# Designing a minibinder against UPF0102 protein Hden_3399

The target is UPF0102 protein Hden_3399, from Hyphomicrobiaceae.

Target sequence: MSSNANDDQARPLSDIRRRRYRSGLNAEMVVAAVYMALGHRILGRRFKTPVGEIDLIAIKGRRVAFVEVKRRASSEEAEDAITLTMRRRVRRAADLWLARNPQYQSHDVGFDLVFVLPWRFPIVMRDAL

Starting binder sequence: MSFPFGIEILAEFLAELFENPDASDEEIDARVRAFMEKHAARPGIPDLESPEGERQRLQVRKIAYGMRRLMAEQQ

Folding the sequences together gives this model.
Amino acid sequence: MSSNANDDQARPLSDIRRRRYRSGLNAEMVVAAVYMALGHRILGRRFKTPVGEIDLIAIKGRRVAFVEVKRRASSEEAEDAITLTMRRRVRRAADLWLARNPQYQSHDVGFDLVFVLPWRFPIVMRDAL
Amino acid sequence: MSFPFGIEILAEFLAELFENPDASDEEIDARVRAFMEKHAARPGIPDLESPEGERQRLQVRKIAYGMRRLMAEQQ
């Protein structure tokens, strides 16, 4: 049933500020859906600690993936490469997460990097960190 | 895996699809097919009836199923 004679009961486009906040399927949420499409279950998002942070935590089978999401359009500046600092922060936060979630301590762990691109599917690089 | 849809296009499609978060499997399948047809003329989109086009359609469907599950878990 595609033919709608409704006037444009369209969403209130005038509220772009609130729409950005309310309708916001941000890149991290889409990446989470991509991981689910690849067979993962999501264990957490935006895990922040004083020693580091992890954008996404997902599990498939016996492997827990700690995922960093990198936006290419925002990372095209010369110094946006993967850094040792980024690696250390993700690994420190993962250690803390595993301490708080001991049921996963016997699982394999991986440190994934995902590049988010405006015109291409996100590039998932397993164990790149 | 080569895939011609960027995250912003996918996010817009998913936001539109899930204005009703209770979309059924049949509704998701239909909306994914419509999405693929809407973008069929874009550069880099394979013939929708080719094996590559079928694979890409199924991938978009899997992403939509994942998003539905994520939204249900946040309720």
């Amino acid at each position: 049933m595609s033919s709608n004679a409704n006037d444009d009961q369209a969403r209130p486009l005038s509220d772009i500020r609130r729409r950005r906040y309310r309708s916001g399927l941000n890149a991290e949420m889409v990446v989470a859906a991509v991981y689910m499409a690849l067979g993962h279950r999501i264990l957490g998002r935006r895990f922040k600690t004083p020693v580091g942070e992890i954008d996404l935590i997902a599990i498939k089978g016996r492997r827990v993936a700690f995922v960093e999401v990198k936006r290419r359009a925002s990372s095209e500046e010369a110094e946006d490469a993967i850094t040792l600092t980024m690696r250390r922060r993700v690994r420190r936060a993962a250690d803390l997460w595993l301490a708080r979630n001991p049921q996963y301590q016997s699982h394999d762990v991986g440190f994934d990097l995902v590049f988010v691109l405006p015109w291409r599917f996100p590039i998932v690089m397993r164990d790149a960190l | 895996m080569s895939f011609p849809f960027g995250i912003e296009i996918l996010a817009e499609f998913l936001a539109e699809l899930f204005e009703n978060p209770d979309a059924s499997d049949e509704e998701i399948d239909a909306r994914v097919r419509a999405f693929m047809e809407k973008h069929a003329a874009r550069p880099g989109i394979p013939d929708l009836e080719s094996p590559e086009g079928e694979r890409q359609r199924l991938q978009v469907r899997k992403i939509a199923y994942g998003m539905r599950r994520l939204m249900a878990e946040q309720q």

All structures and outcomes here are computed predictions rather than measurements, and real binding may differ.

## What comes of changing phenylalanine 5 to glutamate, glycine 6 to leucine and leucine 70 to valine?

Predicted affinity falls, and the starting design remains the current lead. In that design, the binder's Phe5 makes a backbone hydrogen bond with target Phe121, Gly6 skims the same target loop, and Leu70 rests against target Ala32, Ala33, Met36 and Ile42. The variant cannot be placed reliably. Valine may be too short for that nonpolar patch, but either loop change could also be responsible.

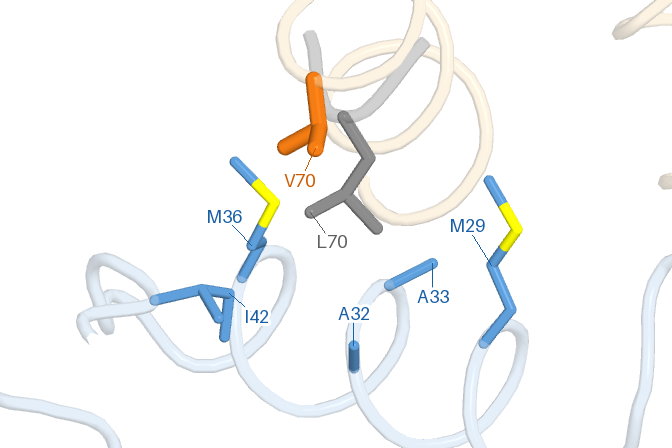
Leucine 70 to valine, overlaid on the earlier pose, with the old side chain gray, the new one orange and target Met29, Ala32, Ala33, Met36 and Ile42 blue. The close-ups each come from a single predicted structure, whose polar contacts are dashed; some don't hold up in repeat predictions, and the text doesn't count them.

## What about leucine 14 to phenylalanine, arginine 42 to methionine and arginine 69 to alanine?

This step is predicted to be harmless, but it brings no gain and is not kept. Binder position 14 only grazes target Leu25 with either side chain, and position 42 has no lasting contact. Ala69 gives up most of arginine's packing against target Met36, which suggests that this contact is dispensable.

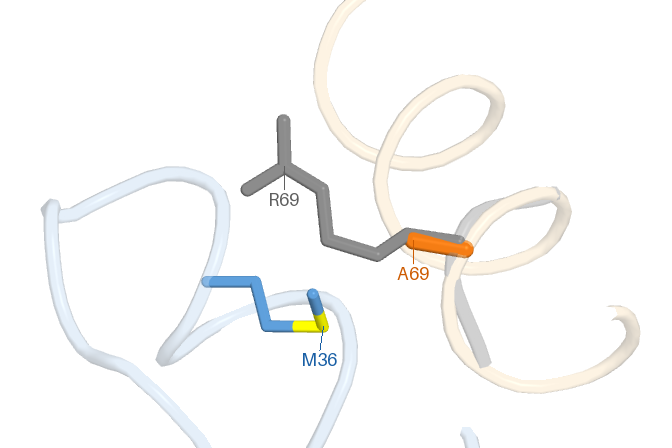
Arginine 69 to alanine beside target Met36, with the old binder overlaid on the new pose.

## How do phenylalanine 3 to tyrosine and leucine 70 to tryptophan fare?

The variant is a poorer predicted binder and is dropped. In the current lead, Phe3 lies against target Phe121 and Leu70 occupies the patch around target Ala32 and Ala33. No dependable pose emerges after the changes. Tryptophan may be too bulky for that patch, although the added hydroxyl at position 3 cannot be ruled out.

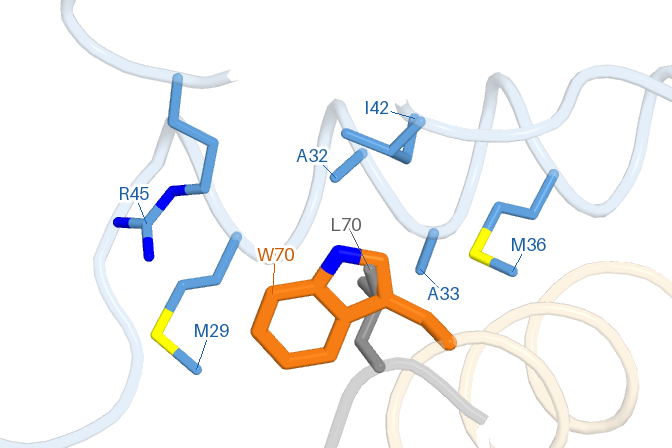
Leucine 70 to tryptophan among target Met29, Ala32, Ala33, Met36, Ile42 and Arg45.

## What follows from arginine 69 to glutamate, glutamate 73 to arginine and glutamine 74 to glutamate?

Predicted affinity rises, and all three changes, on the binder's third helix, enter the current lead. Glu69 packs against target Met36 as arginine does. Where Glu73 has no stable contact, Arg73 leans on target Ile42 and hydrogen bonds to its backbone. Glu74 turns a glancing contact with target Arg45 into a salt bridge. These polar links at the edge of the nonpolar patch plausibly explain the gain, though their shares are unknown.

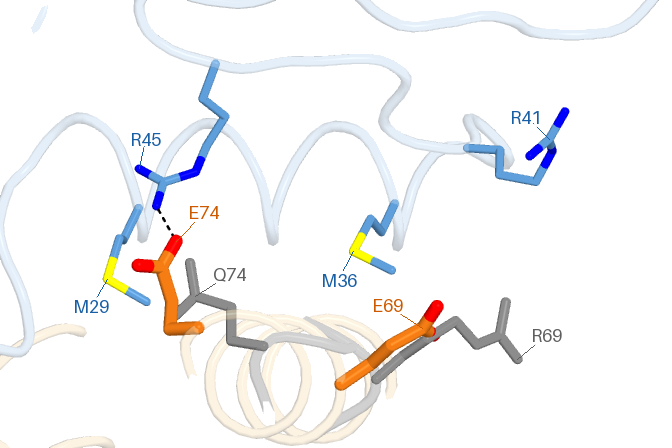
Glutamine 74 to glutamate and arginine 69 to glutamate, with target Met29, Met36, Arg41 and Arg45.

## What happens with leucine 14 to alanine and methionine 71 to lysine?

The pair is predicted to be harmful and is not kept. Ala14 loses leucine's faint contacts with target Leu25 and Val30, while Lys71 sits more closely against target Met29 than methionine does. Binder Glu8 and Leu70 gain packing on target Trp119 and Met29, respectively. However, binder Ile63 loses its packing on target Val34, and Arg73 loses its hydrogen bond, which may outweigh those gains.

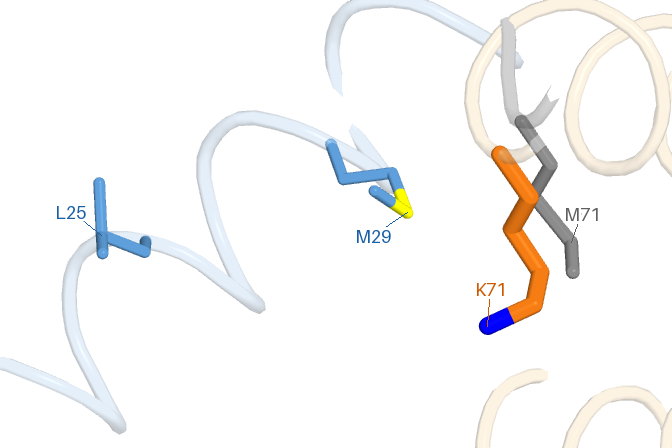
Methionine 71 to lysine near target Leu25 and Met29.

## What does glutamate 19 to alanine do?

Predicted affinity stays about level, and the current lead keeps Glu19. Neither side chain at this position on the first helix holds a contact with the target, so removing the charge appears to matter little.

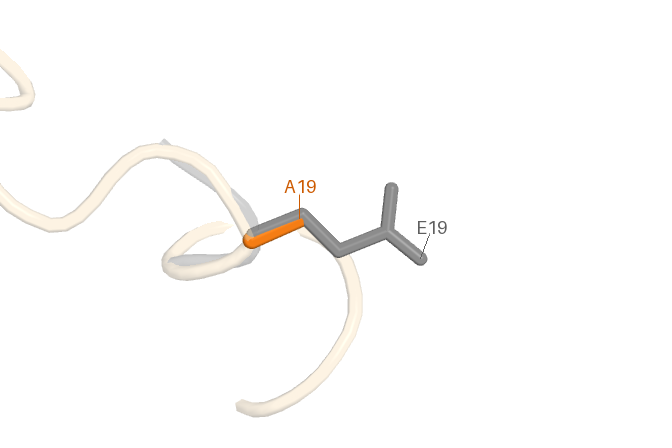
Glutamate 19 to alanine, with the old binder overlaid on the new pose and no target residue near enough to draw.

## How about phenylalanine 5 to methionine and leucine 14 to proline?

Predicted affinity falls sharply, and both changes are discarded. The current lead's Phe5 hydrogen bonds to target Phe121 through the backbone, and Leu14 brushes target Leu25 and Val30. The variant has no trustworthy placement. Proline lacks the amide hydrogen that a helix needs, so damage to the first helix is a likely cause, though position 5 may contribute.

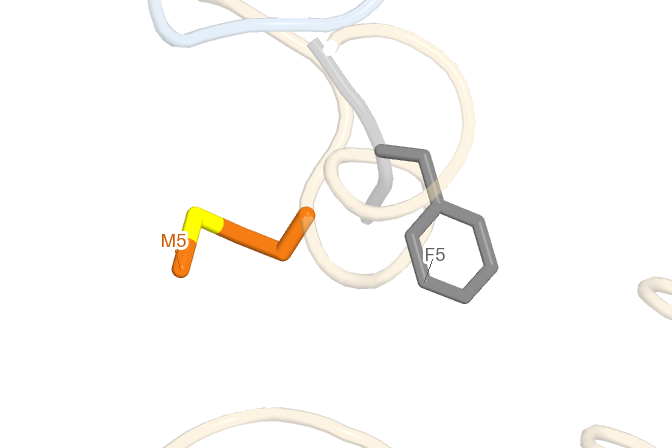
Phenylalanine 5 to methionine, overlaid on the earlier pose, with no target residue near enough to draw.

## What is the effect of glutamine 59 to lysine?

This change is predicted to be harmful, so Gln59 stays. The glutamine, on the third helix, makes only light contact with target Ala37 and Leu38, yet with lysine the complex becomes uncertain. A positive charge may be unwelcome here, but such faint contacts do not establish why.

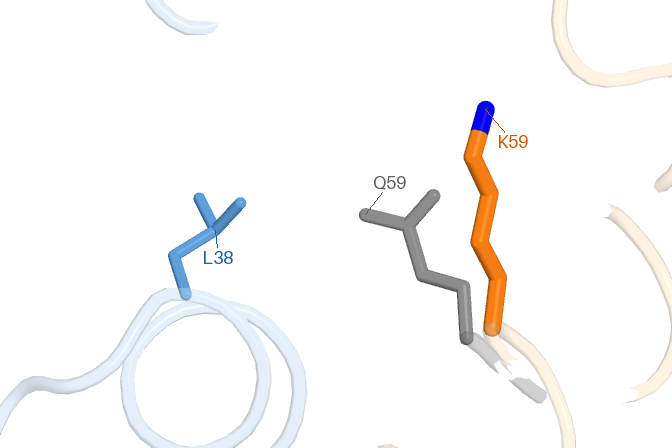
Glutamine 59 to lysine beside target Leu38.

## What comes of leucine 14 to phenylalanine, alanine 15 to tyrosine and methionine 67 to phenylalanine?

The result is about as good a predicted binder as the current lead and is not adopted. Phe14 loses leucine's light contacts. Tyr15 packs against and hydrogen bonds to target Asn26, where alanine only grazes Leu25. Phe67 retains methionine's packing on target Met29, Val30 and Ala33, but not Leu25. Other contacts appear, including a salt bridge from binder Glu8 to target Arg71, so added contacts need not raise predicted affinity.

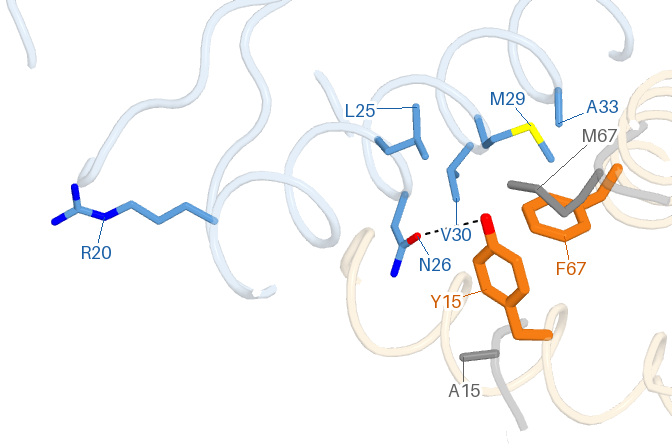
Methionine 67 to phenylalanine and alanine 15 to tyrosine, with target Arg20, Leu25, Asn26, Met29, Val30 and Ala33.

## How do glutamate 8 to phenylalanine, alanine 11 to tryptophan and leucine 14 to isoleucine fare?

They give a far poorer predicted binder and are set aside. In the current lead, Glu8 rests on target Pro118, while Ala11 and Leu14 skim target Leu25 and Val30. The variant finds no convincing pose. Two large aromatic side chains may crowd this face of the first helix, but no single change can be blamed.

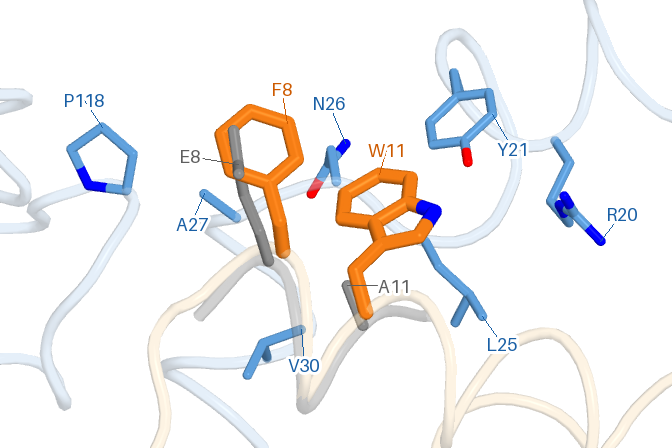
Alanine 11 to tryptophan and glutamate 8 to phenylalanine, overlaid on the earlier pose, near target residues including Leu25, Val30 and Pro118.

## What happens with phenylalanine 5 to tyrosine and isoleucine 7 to glutamine?

This step is predicted to be very harmful, and the current lead stands. Its Ile7 nestles among target Ala27, Val30, Val116 and Pro122, and the backbones of Phe5 and Ile7 hydrogen bond to those of target Phe121 and Arg120, respectively. The variant's placement is unresolved. Polar glutamine probably suits that hydrophobic pocket poorly, although Tyr5 may share the blame.

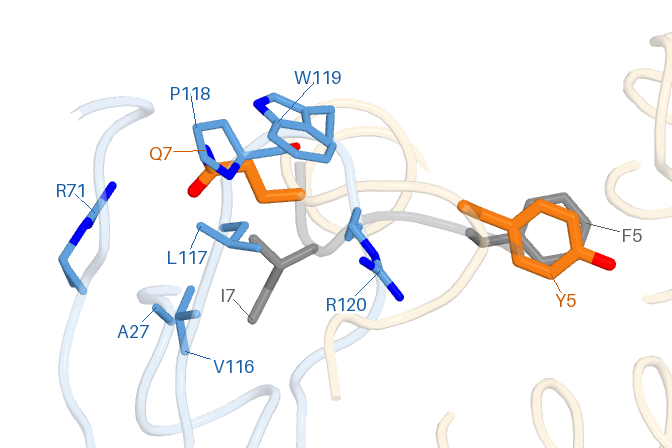
Isoleucine 7 to glutamine and phenylalanine 5 to tyrosine, overlaid on the earlier pose, near target residues including Ala27, Val116 and Arg120.

## What about alanine 11 to lysine and glutamate 19 to valine?

The pair is predicted to be helpful and joins the current lead. Lys11 packs against target Val30, which alanine scarcely reaches, while Val19, like glutamate, has no persistent contact. Binder Ile7 gains packing on target Pro118, and Glu8 gains a backbone hydrogen bond with it. Lysine's flexible hydrocarbon stem may bridge the gap while leaving its charge exposed.

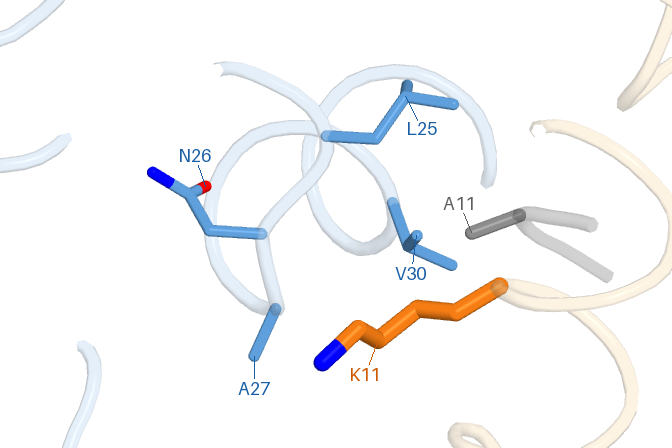
Alanine 11 to lysine, with target Leu25, Asn26, Ala27 and Val30.

## What does methionine 71 to leucine do?

Predicted affinity falls steeply, so Met71 is retained. It has only a marginal contact with target Met29, yet the leucine variant cannot be positioned with confidence. The contacts do not explain so large an effect from so conservative a change.

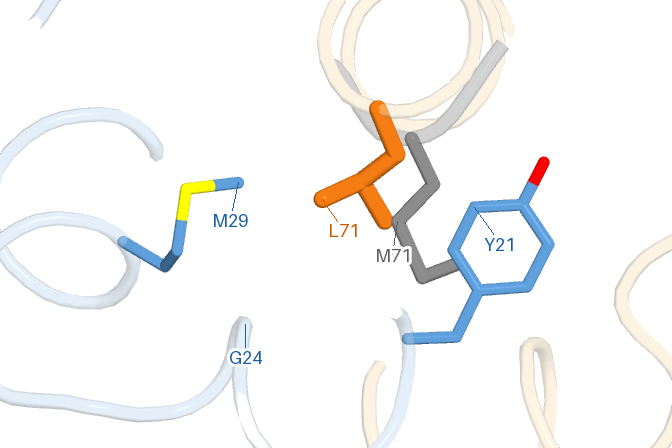
Methionine 71 to leucine near target Tyr21, Gly24 and Met29.

## How does glutamate 69 to aspartate fare?

The variant is a much poorer predicted binder and is dropped. Glu69 lies against target Met36, whereas aspartate yields no reliable pose. Lost packing seems an insufficient reason, since an earlier step tolerates alanine here. Arginine, alanine and glutamate all favor helices more than aspartate does, so the change may destabilize the third helix.

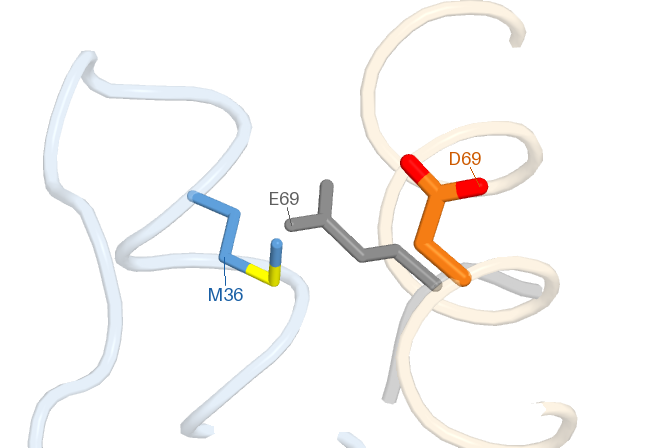
Glutamate 69 to aspartate beside target Met36, overlaid on the earlier pose.

## What follows from valine 19 to alanine?

This makes a better predicted binder, which becomes the current lead. Ala19 lightly touches target Tyr21, where valine has no stable contact, and binder Ile63 gains packing on target Phe121. Alanine may suit the helix better than branched valine does. This design also differs from the earlier, neutral Ala19 variant only by Lys11, which points to a benefit from that lysine.

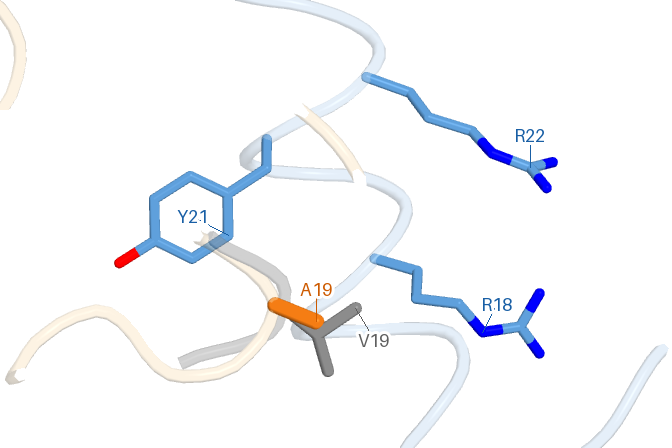
Valine 19 to alanine, with target Arg18, Tyr21 and Arg22.

## What comes of glutamine 59 to arginine and arginine 73 to glutamate?

Together they are predicted to be strongly harmful, and neither is kept. Arg59 trades glutamine's slight contact with target Phe121 for a hydrogen bond to the backbone of target Ala37. Glu73 loses arginine's hydrogen bond and packing with target Ile42 and merely grazes Arg45. The binder shifts: its Phe3 moves from target Phe121 to Ala37, and its Ile7 leaves target Ala27 and Val30 for Phe121. Disturbing both ends of the interface probably explains the loss.

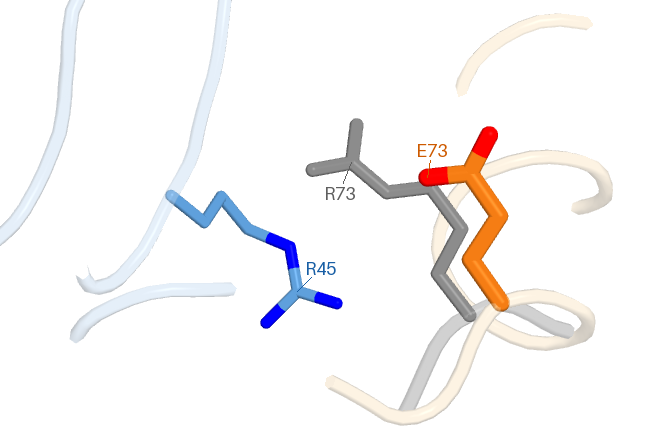
Arginine 73 to glutamate near target Arg45, with the old binder overlaid on the new pose.

## How about phenylalanine 3 to methionine and glutamine 59 to aspartate?

Predicted affinity rises, and both changes are carried forward. Met3 preserves the packing on target Phe121, while Asp59 brushes target Ala37 instead of Phe121. Binder Met1 now settles against target Ala37, Leu38 and Phe121. The slimmer side chains may make room for it, but neither change is tested alone.

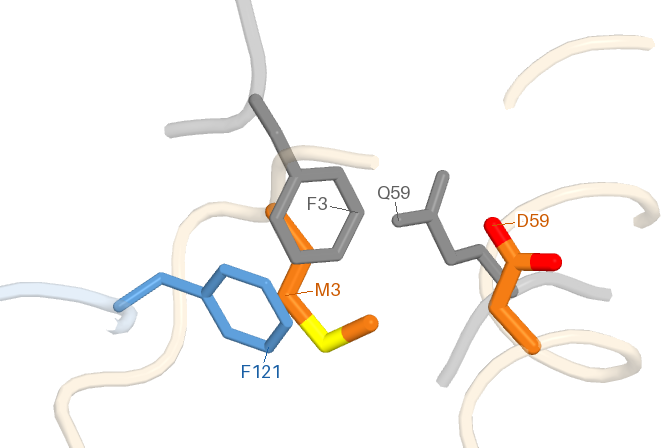
Phenylalanine 3 to methionine and glutamine 59 to aspartate, with target Phe121.

## What is the effect of isoleucine 7 to glutamate?

The change is predicted to be harmful, so Ile7 stays. Glu7 keeps the backbone hydrogen bond to target Arg120 and the packing on Val116, but loses Ala27, Val30 and Pro122. Binder Arg73 also stops packing against target Ile42. Because the backbone bond survives, this step suggests that the pocket needs the hydrophobic side chain itself.

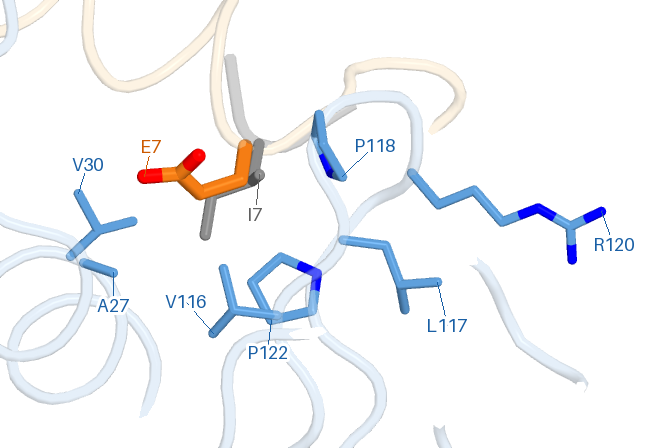
Isoleucine 7 to glutamate among target residues including Ala27, Val30, Val116, Arg120 and Pro122.

## Which design comes out best?

The best design combines Met3, Lys11, Ala19, Asp59, Glu69, Arg73 and Glu74. It is a far better predicted binder than the starting design, and its interface is modelled with confidence.

Final binder sequence: MSMPFGIEILKEFLAELFANPDASDEEIDARVRAFMEKHAARPGIPDLESPEGERQRLDVRKIAYGMRELMAREQ

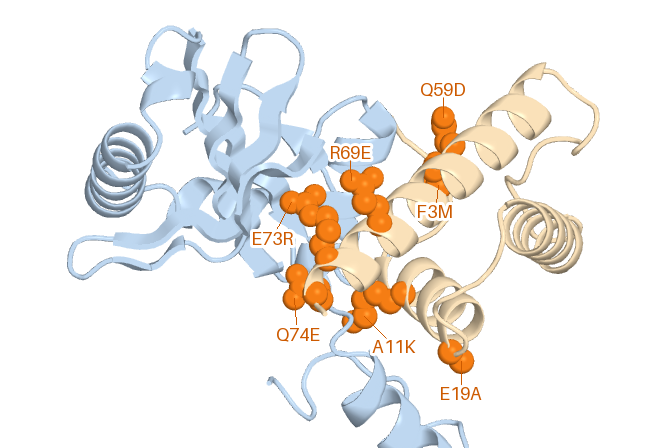
The whole final complex, with the target pale blue, the binder pale orange and the side chains that differ from the start as orange spheres.

## What does this target want from a binder?

The predictions favor hydrophobic side chains in two areas. Near the binder's N-terminus, Ile7 fills the pocket of target Ala27, Val30, Val116 and Pro122 and bonds to the backbone of Arg120, while binder Met1, Met3 and Leu10 gather around target Phe121. On the third helix, Ile63, Met67 and Leu70 cover the target's nonpolar surface around Val30, Ala33, Val34 and Met36.

At the edges, they favor long, charged side chains: binder Lys11 against target Leu25 and Asn26, Arg73 at the backbone of target Ile42, and Glu74 paired with target Arg45. Helix-friendly residues appear to suit binder positions 19 and 69.

In the binder, the predictions argue against glutamate at 7, lysine at 59, aspartate at 69 and leucine at 71. Less certainly, because these changes come in combinations, they also disfavor replacing Phe5, resizing Leu70, reversing the charge of Arg73, and placing proline at 14 or large aromatics at 8 and 11.